A glutamine on the target's final helix is the busiest meeting point of this site: in the starting model, both antibody chains reach it at once. Around it lie a strand edge rich in phenylalanine, a patch of nonpolar helix surface and several acidic residues. The target is a PqqD family protein from a candidate-phylum bacterium, and the binder is an antibody Fv made of a heavy chain (H:) and a light chain (L:). No binding was measured; both the structures and the effects described here came from a structure prediction model.

Target sequence: MEESFKPRISCRFKIRQDIESWIGFFETRGVLTFNEAGAFIAGQMEGGKTIRQIGEAAKDRFPNMEDPMNEVISIAEQLKEAGLFE

Starting Fv: VH: QVQLVQSGAEVKKPGSSVKVSCKASGGSFSNAVISWVRQAPGQGLEWMGGIFIKYRDINYAQKFQGRVTITADESTSTAYMELSSLRSEDTAVYYCARSLRNLKRGIYLNFGALAIWGQGTTVTVSS VL: QSALTQPASVSASPGQSITISCTGTSSEIGKTSYISWYQQHPGKAPKLLIFDVSKRPSGVSHRFSGSKSGNTASLTISGLQAEDEADYYCASKRIFVPLVFGTGTKVTVL

Backbone model:
Amino acid sequence: MEESFKPRISCRFKIRQDIESWIGFFETRGVLTFNEAGAFIAGQMEGGKTIRQIGEAAKDRFPNMEDPMNEVISIAEQLKEAGLFE
Amino acid sequence: QVQLVQSGAEVKKPGSSVKVSCKASGGSFSNAVISWVRQAPGQGLEWMGGIFIKYRDINYAQKFQGRVTITADESTSTAYMELSSLRSEDTAVYYCARSLRNLKRGIYLNFGALAIWGQGTTVTVSS
Amino acid sequence: QSALTQPASVSASPGQSITISCTGTSSEIGKTSYISWYQQHPGKAPKLLIFDVSKRPSGVSHRFSGSKSGNTASLTISGLQAEDEADYYCASKRIFVPLVFGTGTKVTVL
């Protein structure tokens, strides 16, 4: 996935914090489970930021994350494969 | 220690229904993601469906859509799988299993890796 | 329908190493890291050996290791012991797609 790509998740996607996780809701498709970093990364996919910019934001927010760019690309590719981008 | 204990063996006639129970102990039931997997004699494992109990998120494999009903009762920490219109091909061992919860991943998939298994319930369908 | 392909059987002598392959499509194996392996002794429930391609749950021997290359996942059992004689299944999962099991491999310790 190109670092200049601007991912945009469907506006029907909602993330809610649970005790130790974040839960993403898509109407009839079901429920996704995120950790804190995953929920933050997915939340950045509003169409206004490139993969690179999201990676930089993730590095700033989670400085101990081993490979922020790889995590952003991995999440974006999974959501794209599931048909969840606009 | 989390454990899943299933109801006992059943012998059923074609056309009837069976309801298998799966009682959980030793962990949070509301956070459980429970799958049902069957195995016919001499055959492999086949995922039937599952439930994320807290959110009542129920998923069925297409093969079983319309014949399987998955429910849960939080007051008794018990999940249920009911299979209707039984045929001889439904003779199998039916397992419940709880998904691994791995918060080290950015996304971890409900109904994924099955970490804890019940002992199995043998259902025999014969005339 | 879309079961992952495994060899029907594999055998080796005690102390040897074996590798069990699990092959699917690019979407079933190549593009996912949600791949698990299960051991099943006769008459018993399956037991999770490997999750996320290569990770072991607590209490699973380091003799079991997992890997993936292209559209093939692999389980390796090193230092084969009599107790390893069992059936082995791979499985793959993707977002909103049902869990898919492999066809199973019977391991015989000679």

Numbering ran sequentially along each chain, not by an antibody scheme. Residues without a prefix belong to the target, so the glutamine was Gln78. In the starting model, H:Ile107 in CDR-H3 covered Phe34, Ile75, Gln78 and Leu79. L:Ile95 and L:Phe96 in CDR-L3 covered the neighboring nonpolar surface, from Phe26 and Leu32 to Ala82 and Leu84. CDR-H2 held the other end, where H:Lys54 formed a salt bridge with Asp18 and H:Tyr55 hydrogen-bonded to the same aspartate while resting against Ile23 and Phe25. Between these ends, the backbones of H:Gly106 and H:Tyr108 paired with those of Asn35 and Thr33. This Fv was the first baseline.

The first design carried one mutation in CDR-H3, H:Arg105→Lys, and ranked level with the baseline. The arginine's listed contact was a hydrogen bond from its own backbone to Asn35, and the lysine kept it. Both side chains are long and positively charged, which probably explains why the swap made so little difference. The baseline was unchanged.

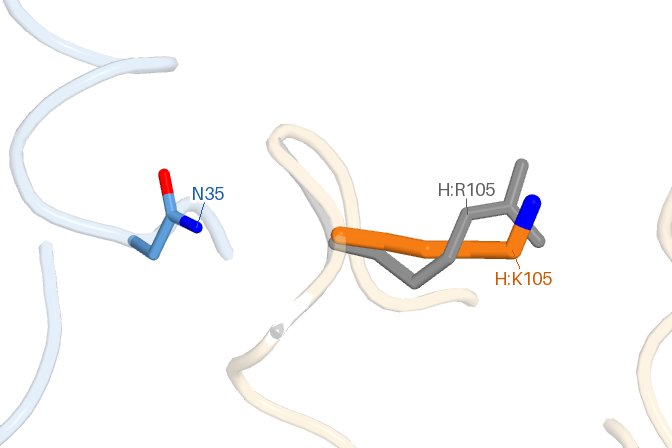
H:Arg105→Lys in close-up, with the old side chain in gray, the new one in orange and the target's Asn35 in blue. Here and below, any dashes link polar atoms that lie close in one sampled model; the text counts only contacts that most of the models share.

The next design combined H:Phe52→Leu in CDR-H2, H:Leu103→Tyr in CDR-H3 and L:Ile95→Asp in CDR-L3. It ranked far worse and was dropped. In the baseline, H:Phe52 lay against Val31, H:Leu103 covered Glu20 and hydrogen-bonded through its backbone to Asn35, and L:Ile95 sat among Leu32, Gln78 and Ala82. The model could not place the mutated Fv reliably, so there were no new contacts to compare. A charged aspartate in a largely nonpolar pocket is a plausible contributor, but the three mutations were not separated.

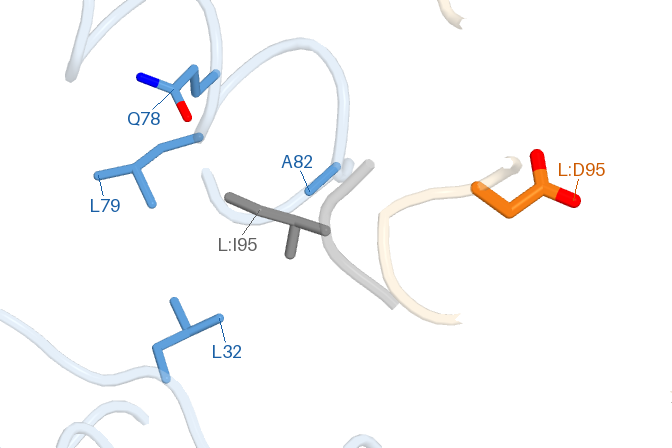
L:Ile95→Asp laid onto the earlier design's pose, with Leu32, Gln78, Leu79 and Ala82 of the target.

H:Arg56→Asp, in CDR-H2, reversed a charge and left the ranking essentially where it was. Neither the arginine nor the aspartate held a steady contact with the target, which fits the flat result. The packing of H:Leu103 against Glu20 disappeared from the model, with no visible cost. The baseline stayed in place.

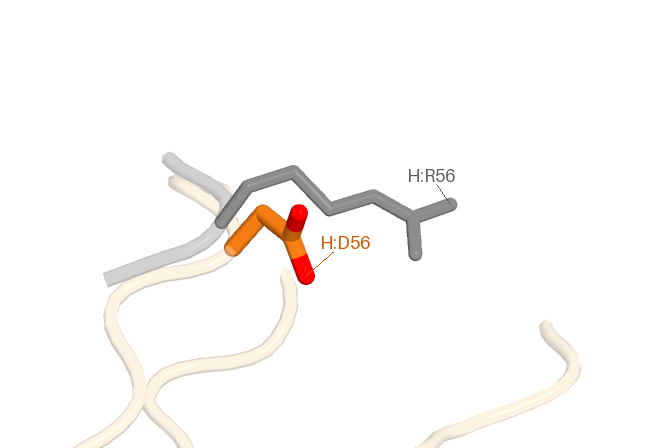
H:Arg56→Asp in close-up, with no target residue near enough to be drawn.

Another triple design brought together H:Tyr55→Ser in CDR-H2 with H:Lys104→Asn and H:Ile107→Phe in CDR-H3. Binding was predicted to be greatly impaired, and the baseline was kept. H:Tyr55 had bridged polar Asp18 and nonpolar Ile23 and Phe25; the small serine had only a faint contact with Val31. H:Lys104 had grazed Asn35, and its asparagine replacement held nothing steadily. H:Phe107 still covered Phe34, Ile75 and Gln78, though no longer Leu79. The loss of the large tyrosine is the most visible change, but the design does not isolate its effect.

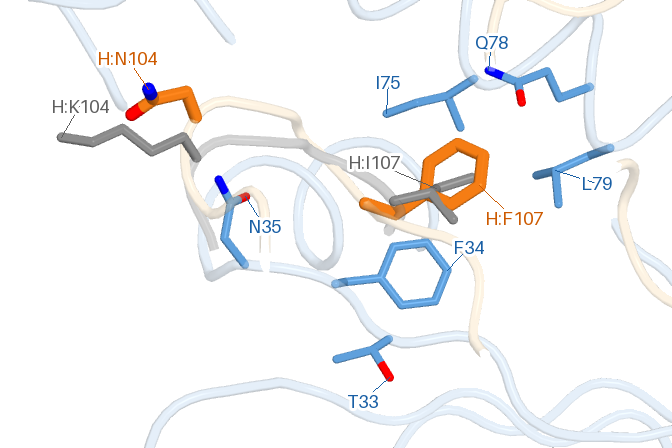
H:Ile107→Phe and H:Lys104→Asn, with Thr33, Phe34, Asn35, Ile75, Gln78 and Leu79 of the target.

H:Arg105→Thr returned to the CDR-H3 position already tried as lysine, and this time the design ranked worse. The backbone hydrogen bond to Asn35 was gone, and the threonine only brushed Glu71. Elsewhere, H:Leu103 lost its packing on Glu20 and H:Asn110 its hydrogen bond to Thr33. Since lysine had been tolerated, the likely difference is that threonine is short and uncharged. The mutation was not carried forward.

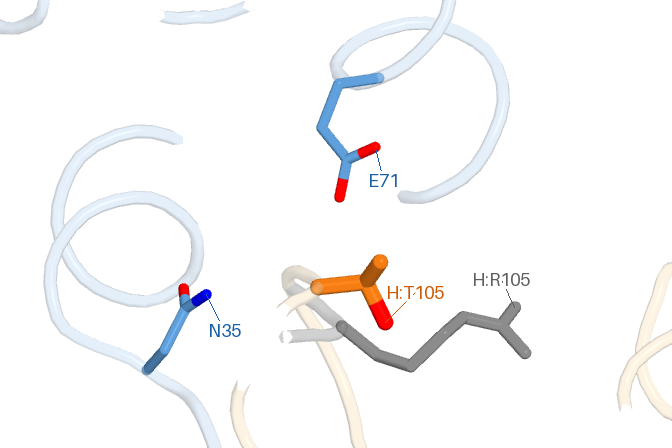
H:Arg105→Thr in close-up, with the target's Asn35 and Glu71.

On the light chain, L:Tyr34→Asn in CDR-L1 made no meaningful difference to the ranking. That was notable, because the tyrosine had both packed against Gln78 and hydrogen-bonded to it, while the asparagine made no steady contact. The other groups around Gln78 may have been enough to hold it, though the contacts alone do not prove this. The tyrosine stayed in the baseline.

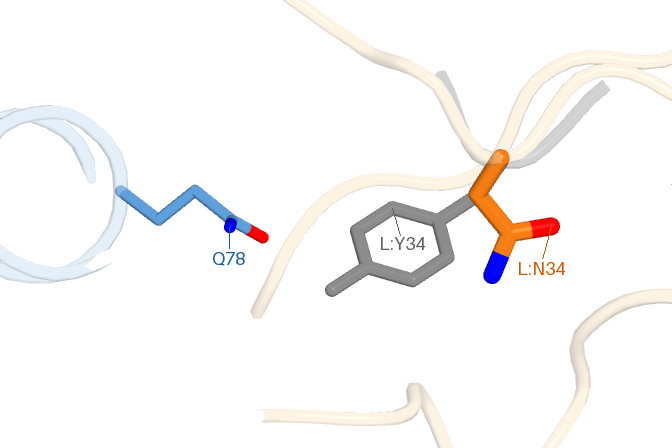
L:Tyr34→Asn in close-up, with the target's Gln78.

H:Asp57→Asn in CDR-H2, H:Ile107→Phe in CDR-H3 and L:Phe96→Glu in CDR-L3 were then tested together, and the design ranked worse. The whole pose shifted. H:Asn57 moved its hydrogen bond from the backbone of Val31 to that of Gly30 and leaned on Arg29. H:Phe107 kept a nonpolar footprint over Leu32, Phe34, Gln78 and Leu79. The clearest loss was at L:Phe96, which had covered Phe26, Arg29, Gly30, Leu32 and Leu84; the glutamate made only marginal contact with Gly83. A charged side chain probably suits that mostly nonpolar surface poorly, but the blame cannot be assigned within the trio. The baseline did not move.

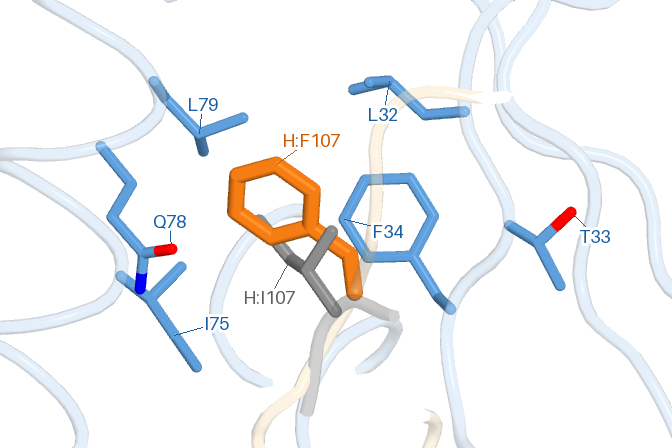
H:Ile107→Phe in close-up, with Leu32, Thr33, Phe34, Ile75, Gln78 and Leu79 of the target.

H:Gly106→Pro, a single mutation in CDR-H3, was predicted to improve binding. The design became the new baseline, so H:Pro106 was carried forward. Glycine had hydrogen-bonded through its backbone to both Asn35 and Glu71. Proline kept the pairing with Asn35, lost the bond to Glu71 and instead packed against Glu71 and Ile75. L:Lys31 also gained a salt bridge with Glu81, while H:Asp57 lost its hydrogen bond to the backbone of Val31. Proline's added nonpolar surface and rigidity may have favored the loop's bound shape.

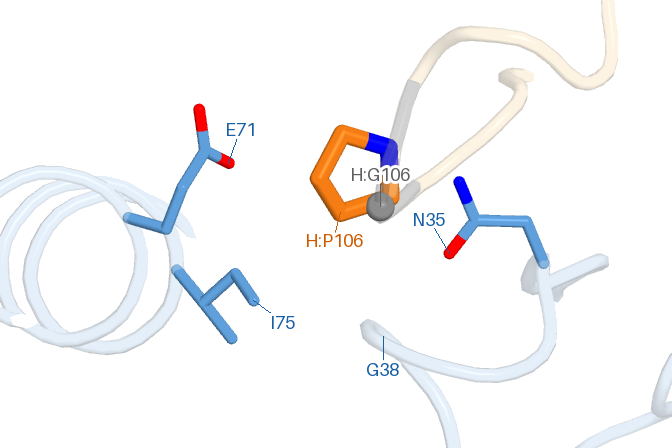
H:Gly106→Pro in close-up, with Asn35, Gly38, Glu71 and Ile75 of the target.

Against that baseline, H:Asn110→Ile in CDR-H3 ranked about equal. The asparagine side chain had hydrogen-bonded to the backbone of Val31, and the residue also bonded to Thr33. Isoleucine gave up both bonds and packed against the same two residues, while H:Tyr108 gained contacts with Thr33 and Phe34. Nonpolar packing seems to have offset the lost polar contacts. H:Asn110 was retained.

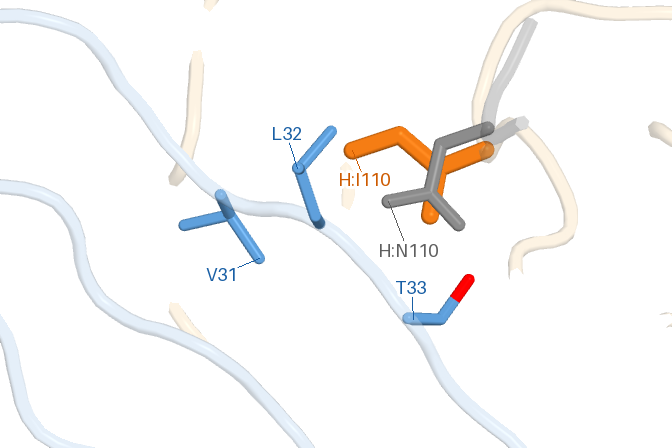
H:Asn110→Ile in close-up, with Val31, Leu32 and Thr33 of the target.

The following design joined H:Leu103→Ser and H:Arg105→Leu in CDR-H3 to L:Tyr34→Arg in CDR-L1, and ranked far worse. H:Ser103 kept the backbone hydrogen bond to Asn35 but lost the packing that leucine had made on Glu20 and Ser21. H:Leu105 also kept its backbone bond to Asn35, though without the positive charge. L:Arg34 held no steady contact, where tyrosine had engaged Gln78. H:Ile107 lost its contact with Gln78 too, and H:Arg101 its hydrogen bond to Ser21. Weakened side-chain packing is a reasonable reading, but no single mutation can be held responsible. The baseline stood.

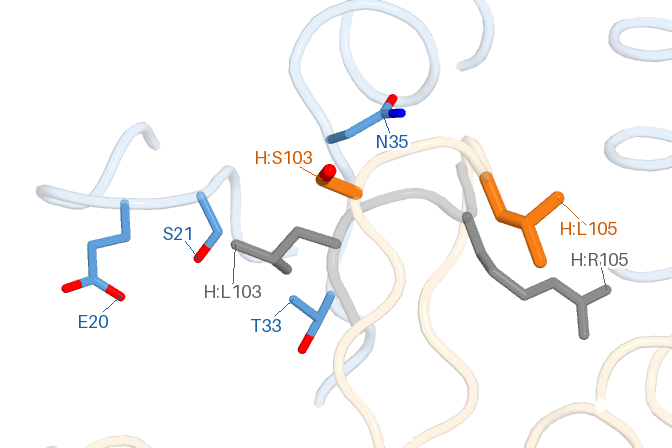
H:Leu103→Ser and H:Arg105→Leu, with Glu20, Ser21, Thr33 and Asn35 of the target.

H:Ile107→Leu in CDR-H3 was paired with two CDR-L1 mutations, L:Ser33→Asp and L:Ile35→Val. This design ranked better, and all three mutations entered the baseline. H:Leu107 covered the same Phe34, Ile75 and Gln78 as the isoleucine. L:Asp33 gained a hydrogen bond to Ser74, which the serine had not contacted, while position L:35 touched nothing steadily before or after. H:Arg105 also gained a salt bridge with Glu71 and a hydrogen bond to Ser74. These new polar contacts may account for the gain, but the three mutations were never tested apart.

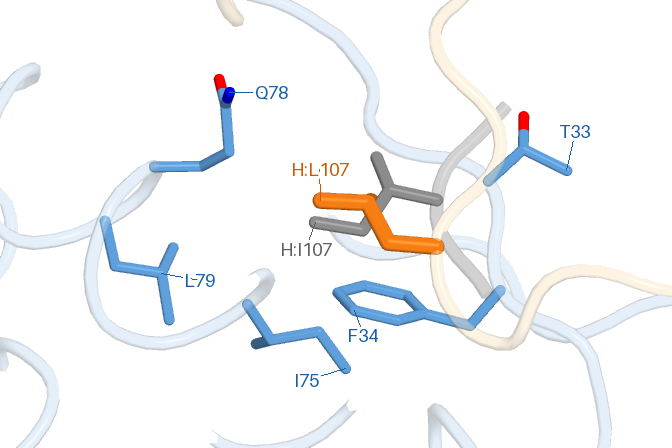
H:Ile107→Leu in close-up, with Thr33, Phe34, Ile75, Gln78 and Leu79 of the target.

With that baseline, H:Tyr55→Phe in CDR-H2 was combined with H:Arg105→Leu and H:Pro106→Lys in CDR-H3. The design was predicted to impair binding. H:Phe55 kept its nonpolar contacts with Ile23 and Phe25 but lost the hydrogen bond to Asp18. H:Leu105 lost the salt bridge with Glu71 and the bond to Ser74. H:Lys106 formed its own salt bridge with Glu71 and spread over Ala37, Gly38 and Met65, yet the design still fell behind. The extra contacts evidently did not make up for the whole set of changes, and which loss mattered most is unresolved. None was kept.

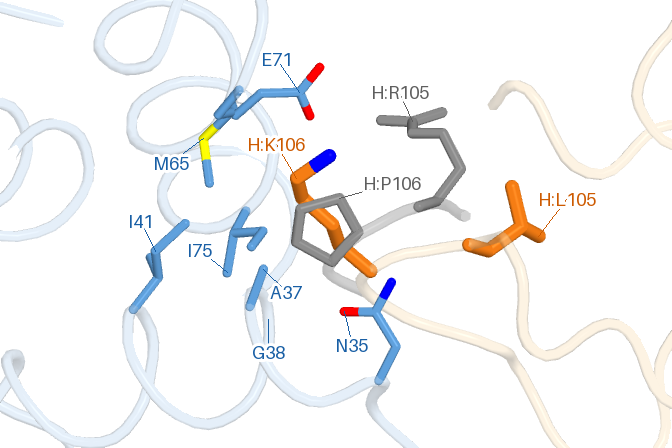
H:Pro106→Lys and H:Arg105→Leu, with Asn35, Ala37, Gly38, Ile41, Met65, Glu71 and Ile75 of the target.

H:Lys54→Arg in CDR-H2, H:Asn110→Arg in CDR-H3 and L:Arg94→Ser in CDR-L3 made up the next design, which ranked far worse. H:Arg54 preserved the salt bridge with Asp18. H:Arg110 touched more of the target than asparagine had, adding Ile23 and Leu32, while L:Ser94 lost only a slight contact with Gln78. Meanwhile, H:Phe52, H:Tyr55 and H:Asp57 all came away from Val31. The bulky, charged H:Arg110 may have disturbed CDR-H2, but that remains a guess within a triple mutation. The baseline was unchanged.

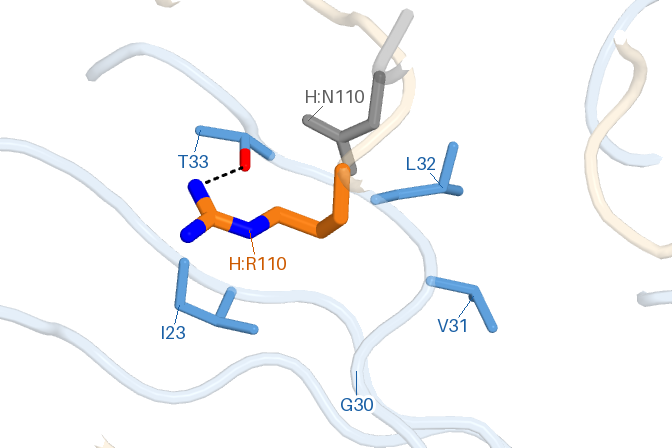
H:Asn110→Arg in close-up, with Ile23, Gly30, Val31, Leu32 and Thr33 of the target.

H:Tyr55→Phe returned, now alongside H:Leu107→Phe and H:Tyr108→Asp in CDR-H3, and again the design ranked worse. H:Phe55 lost the hydrogen bond to Asp18 and the contact with Val31. H:Phe107 covered the same three residues as leucine. H:Asp108 kept the backbone pairing with Thr33 but lost the tyrosine's packing there, and H:Arg105 lost its side-chain contacts with Glu71 and Ser74. Loss of aromatic and polar contacts fits the decline, without showing which mutation drove it. All three were set aside.

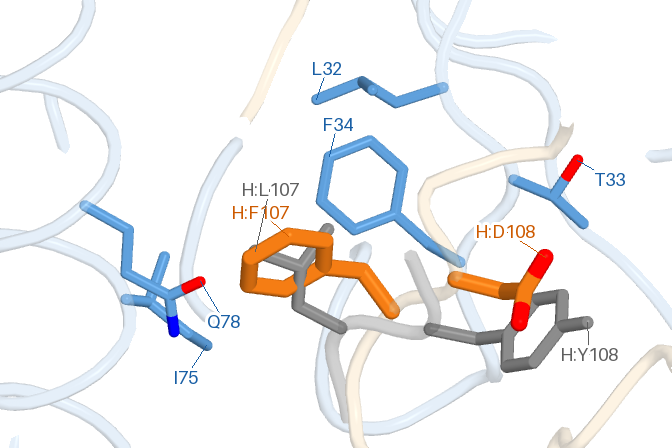
H:Leu107→Phe and H:Tyr108→Asp, with Leu32, Thr33, Phe34, Ile75 and Gln78 of the target.

L:Ile95→Gln, tested alone in CDR-L3, ranked worse. Isoleucine had packed against Leu32, Gln78, Leu79 and Ala82, with a backbone hydrogen bond to Gln78. Glutamine stayed near Leu32 and hydrogen-bonded to Gln78 but lost Leu79 and Ala82. H:Arg105 again lost its contacts with Glu71 and Ser74. A polar side chain is probably a poor match for this nonpolar pocket. The isoleucine remained.

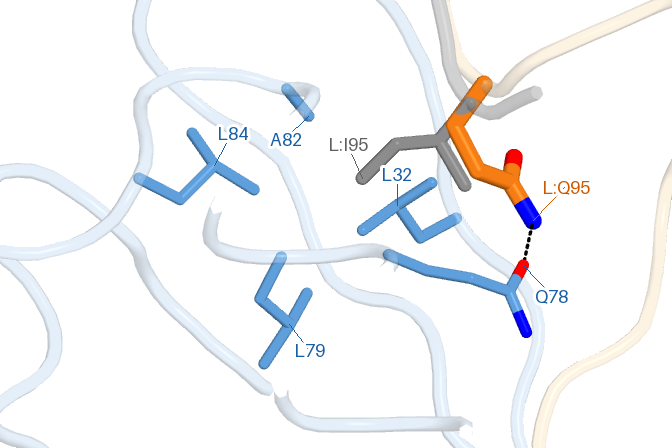
L:Ile95→Gln in close-up, with Leu32, Gln78, Leu79, Ala82 and Leu84 of the target.

H:Leu107→Phe was then made by itself, and the ranking hardly changed. Phenylalanine kept Phe34, Ile75 and Gln78 and added Leu32, while H:Tyr55 lost Phe25 and L:Phe96 lost Phe26. Either large nonpolar side chain appeared to suit this surface. H:Leu107 was kept.

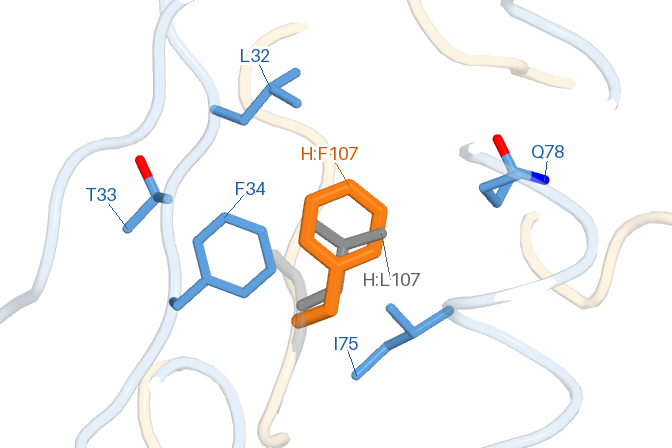
H:Leu107→Phe in close-up, with Leu32, Thr33, Phe34, Ile75 and Gln78 of the target.

The overall best was therefore the baseline carrying H:Gly106→Pro, H:Ile107→Leu, L:Ser33→Asp and L:Ile35→Val. It ranked far better than the starting Fv, and its interface was modelled with confidence.

Final Fv: VH: QVQLVQSGAEVKKPGSSVKVSCKASGGSFSNAVISWVRQAPGQGLEWMGGIFIKYRDINYAQKFQGRVTITADESTSTAYMELSSLRSEDTAVYYCARSLRNLKRPLYLNFGALAIWGQGTTVTVSS VL: QSALTQPASVSASPGQSITISCTGTSSEIGKTDYVSWYQQHPGKAPKLLIFDVSKRPSGVSHRFSGSKSGNTASLTISGLQAEDEADYYCASKRIFVPLVFGTGTKVTVL

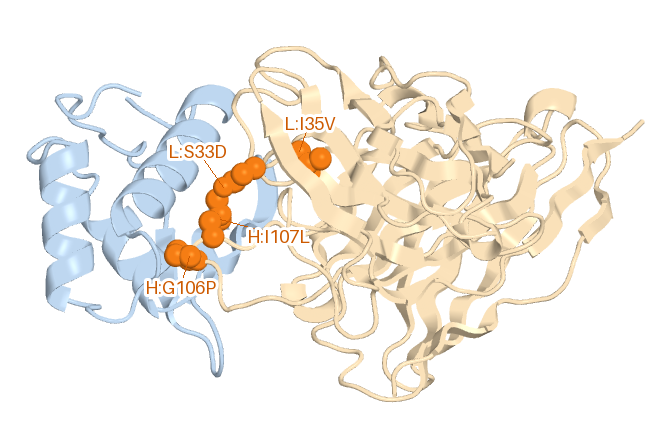
The whole final complex, with the target in pale blue, the binder in pale orange and the side chains that differ from the start as orange spheres.

For this target, the predictions favored a nonpolar center with charged and polar contacts around it. At H:107, leucine, isoleucine or phenylalanine could cover Phe34, Ile75 and Gln78, and leucine and phenylalanine ranked alike when compared directly. L:95 called for a nonpolar side chain: glutamine alone ranked worse, and aspartate appeared in a design that failed badly. L:Phe96 is best kept aromatic, though glutamate there was tested only in combination.

At H:106, proline was favored over glycine, while lysine appeared only in a losing combination. H:105 suited a long, basic side chain facing Glu71; lysine matched arginine in the starting context, threonine did not, and leucine was never tested alone. H:Lys54 and L:Lys31 met the acidic Asp18 and Glu81, and L:Asp33 offered Ser74 a polar partner, although its separate value is unknown.

H:Tyr55 combined a hydrogen bond to Asp18 with nonpolar packing, and every design that replaced it ranked worse, always with other mutations present. H:Leu103 and H:Tyr108 deserve similar caution. There was more freedom at H:56, at L:34 for asparagine, and at H:110 for isoleucine, whereas arginine at L:34 or H:110 came only in designs that ranked far worse. The main things to avoid are polar or charged side chains in the pocket around L:95 and the loss of the basic side chain at H:105. More contacts alone were no guarantee of a better predicted binder.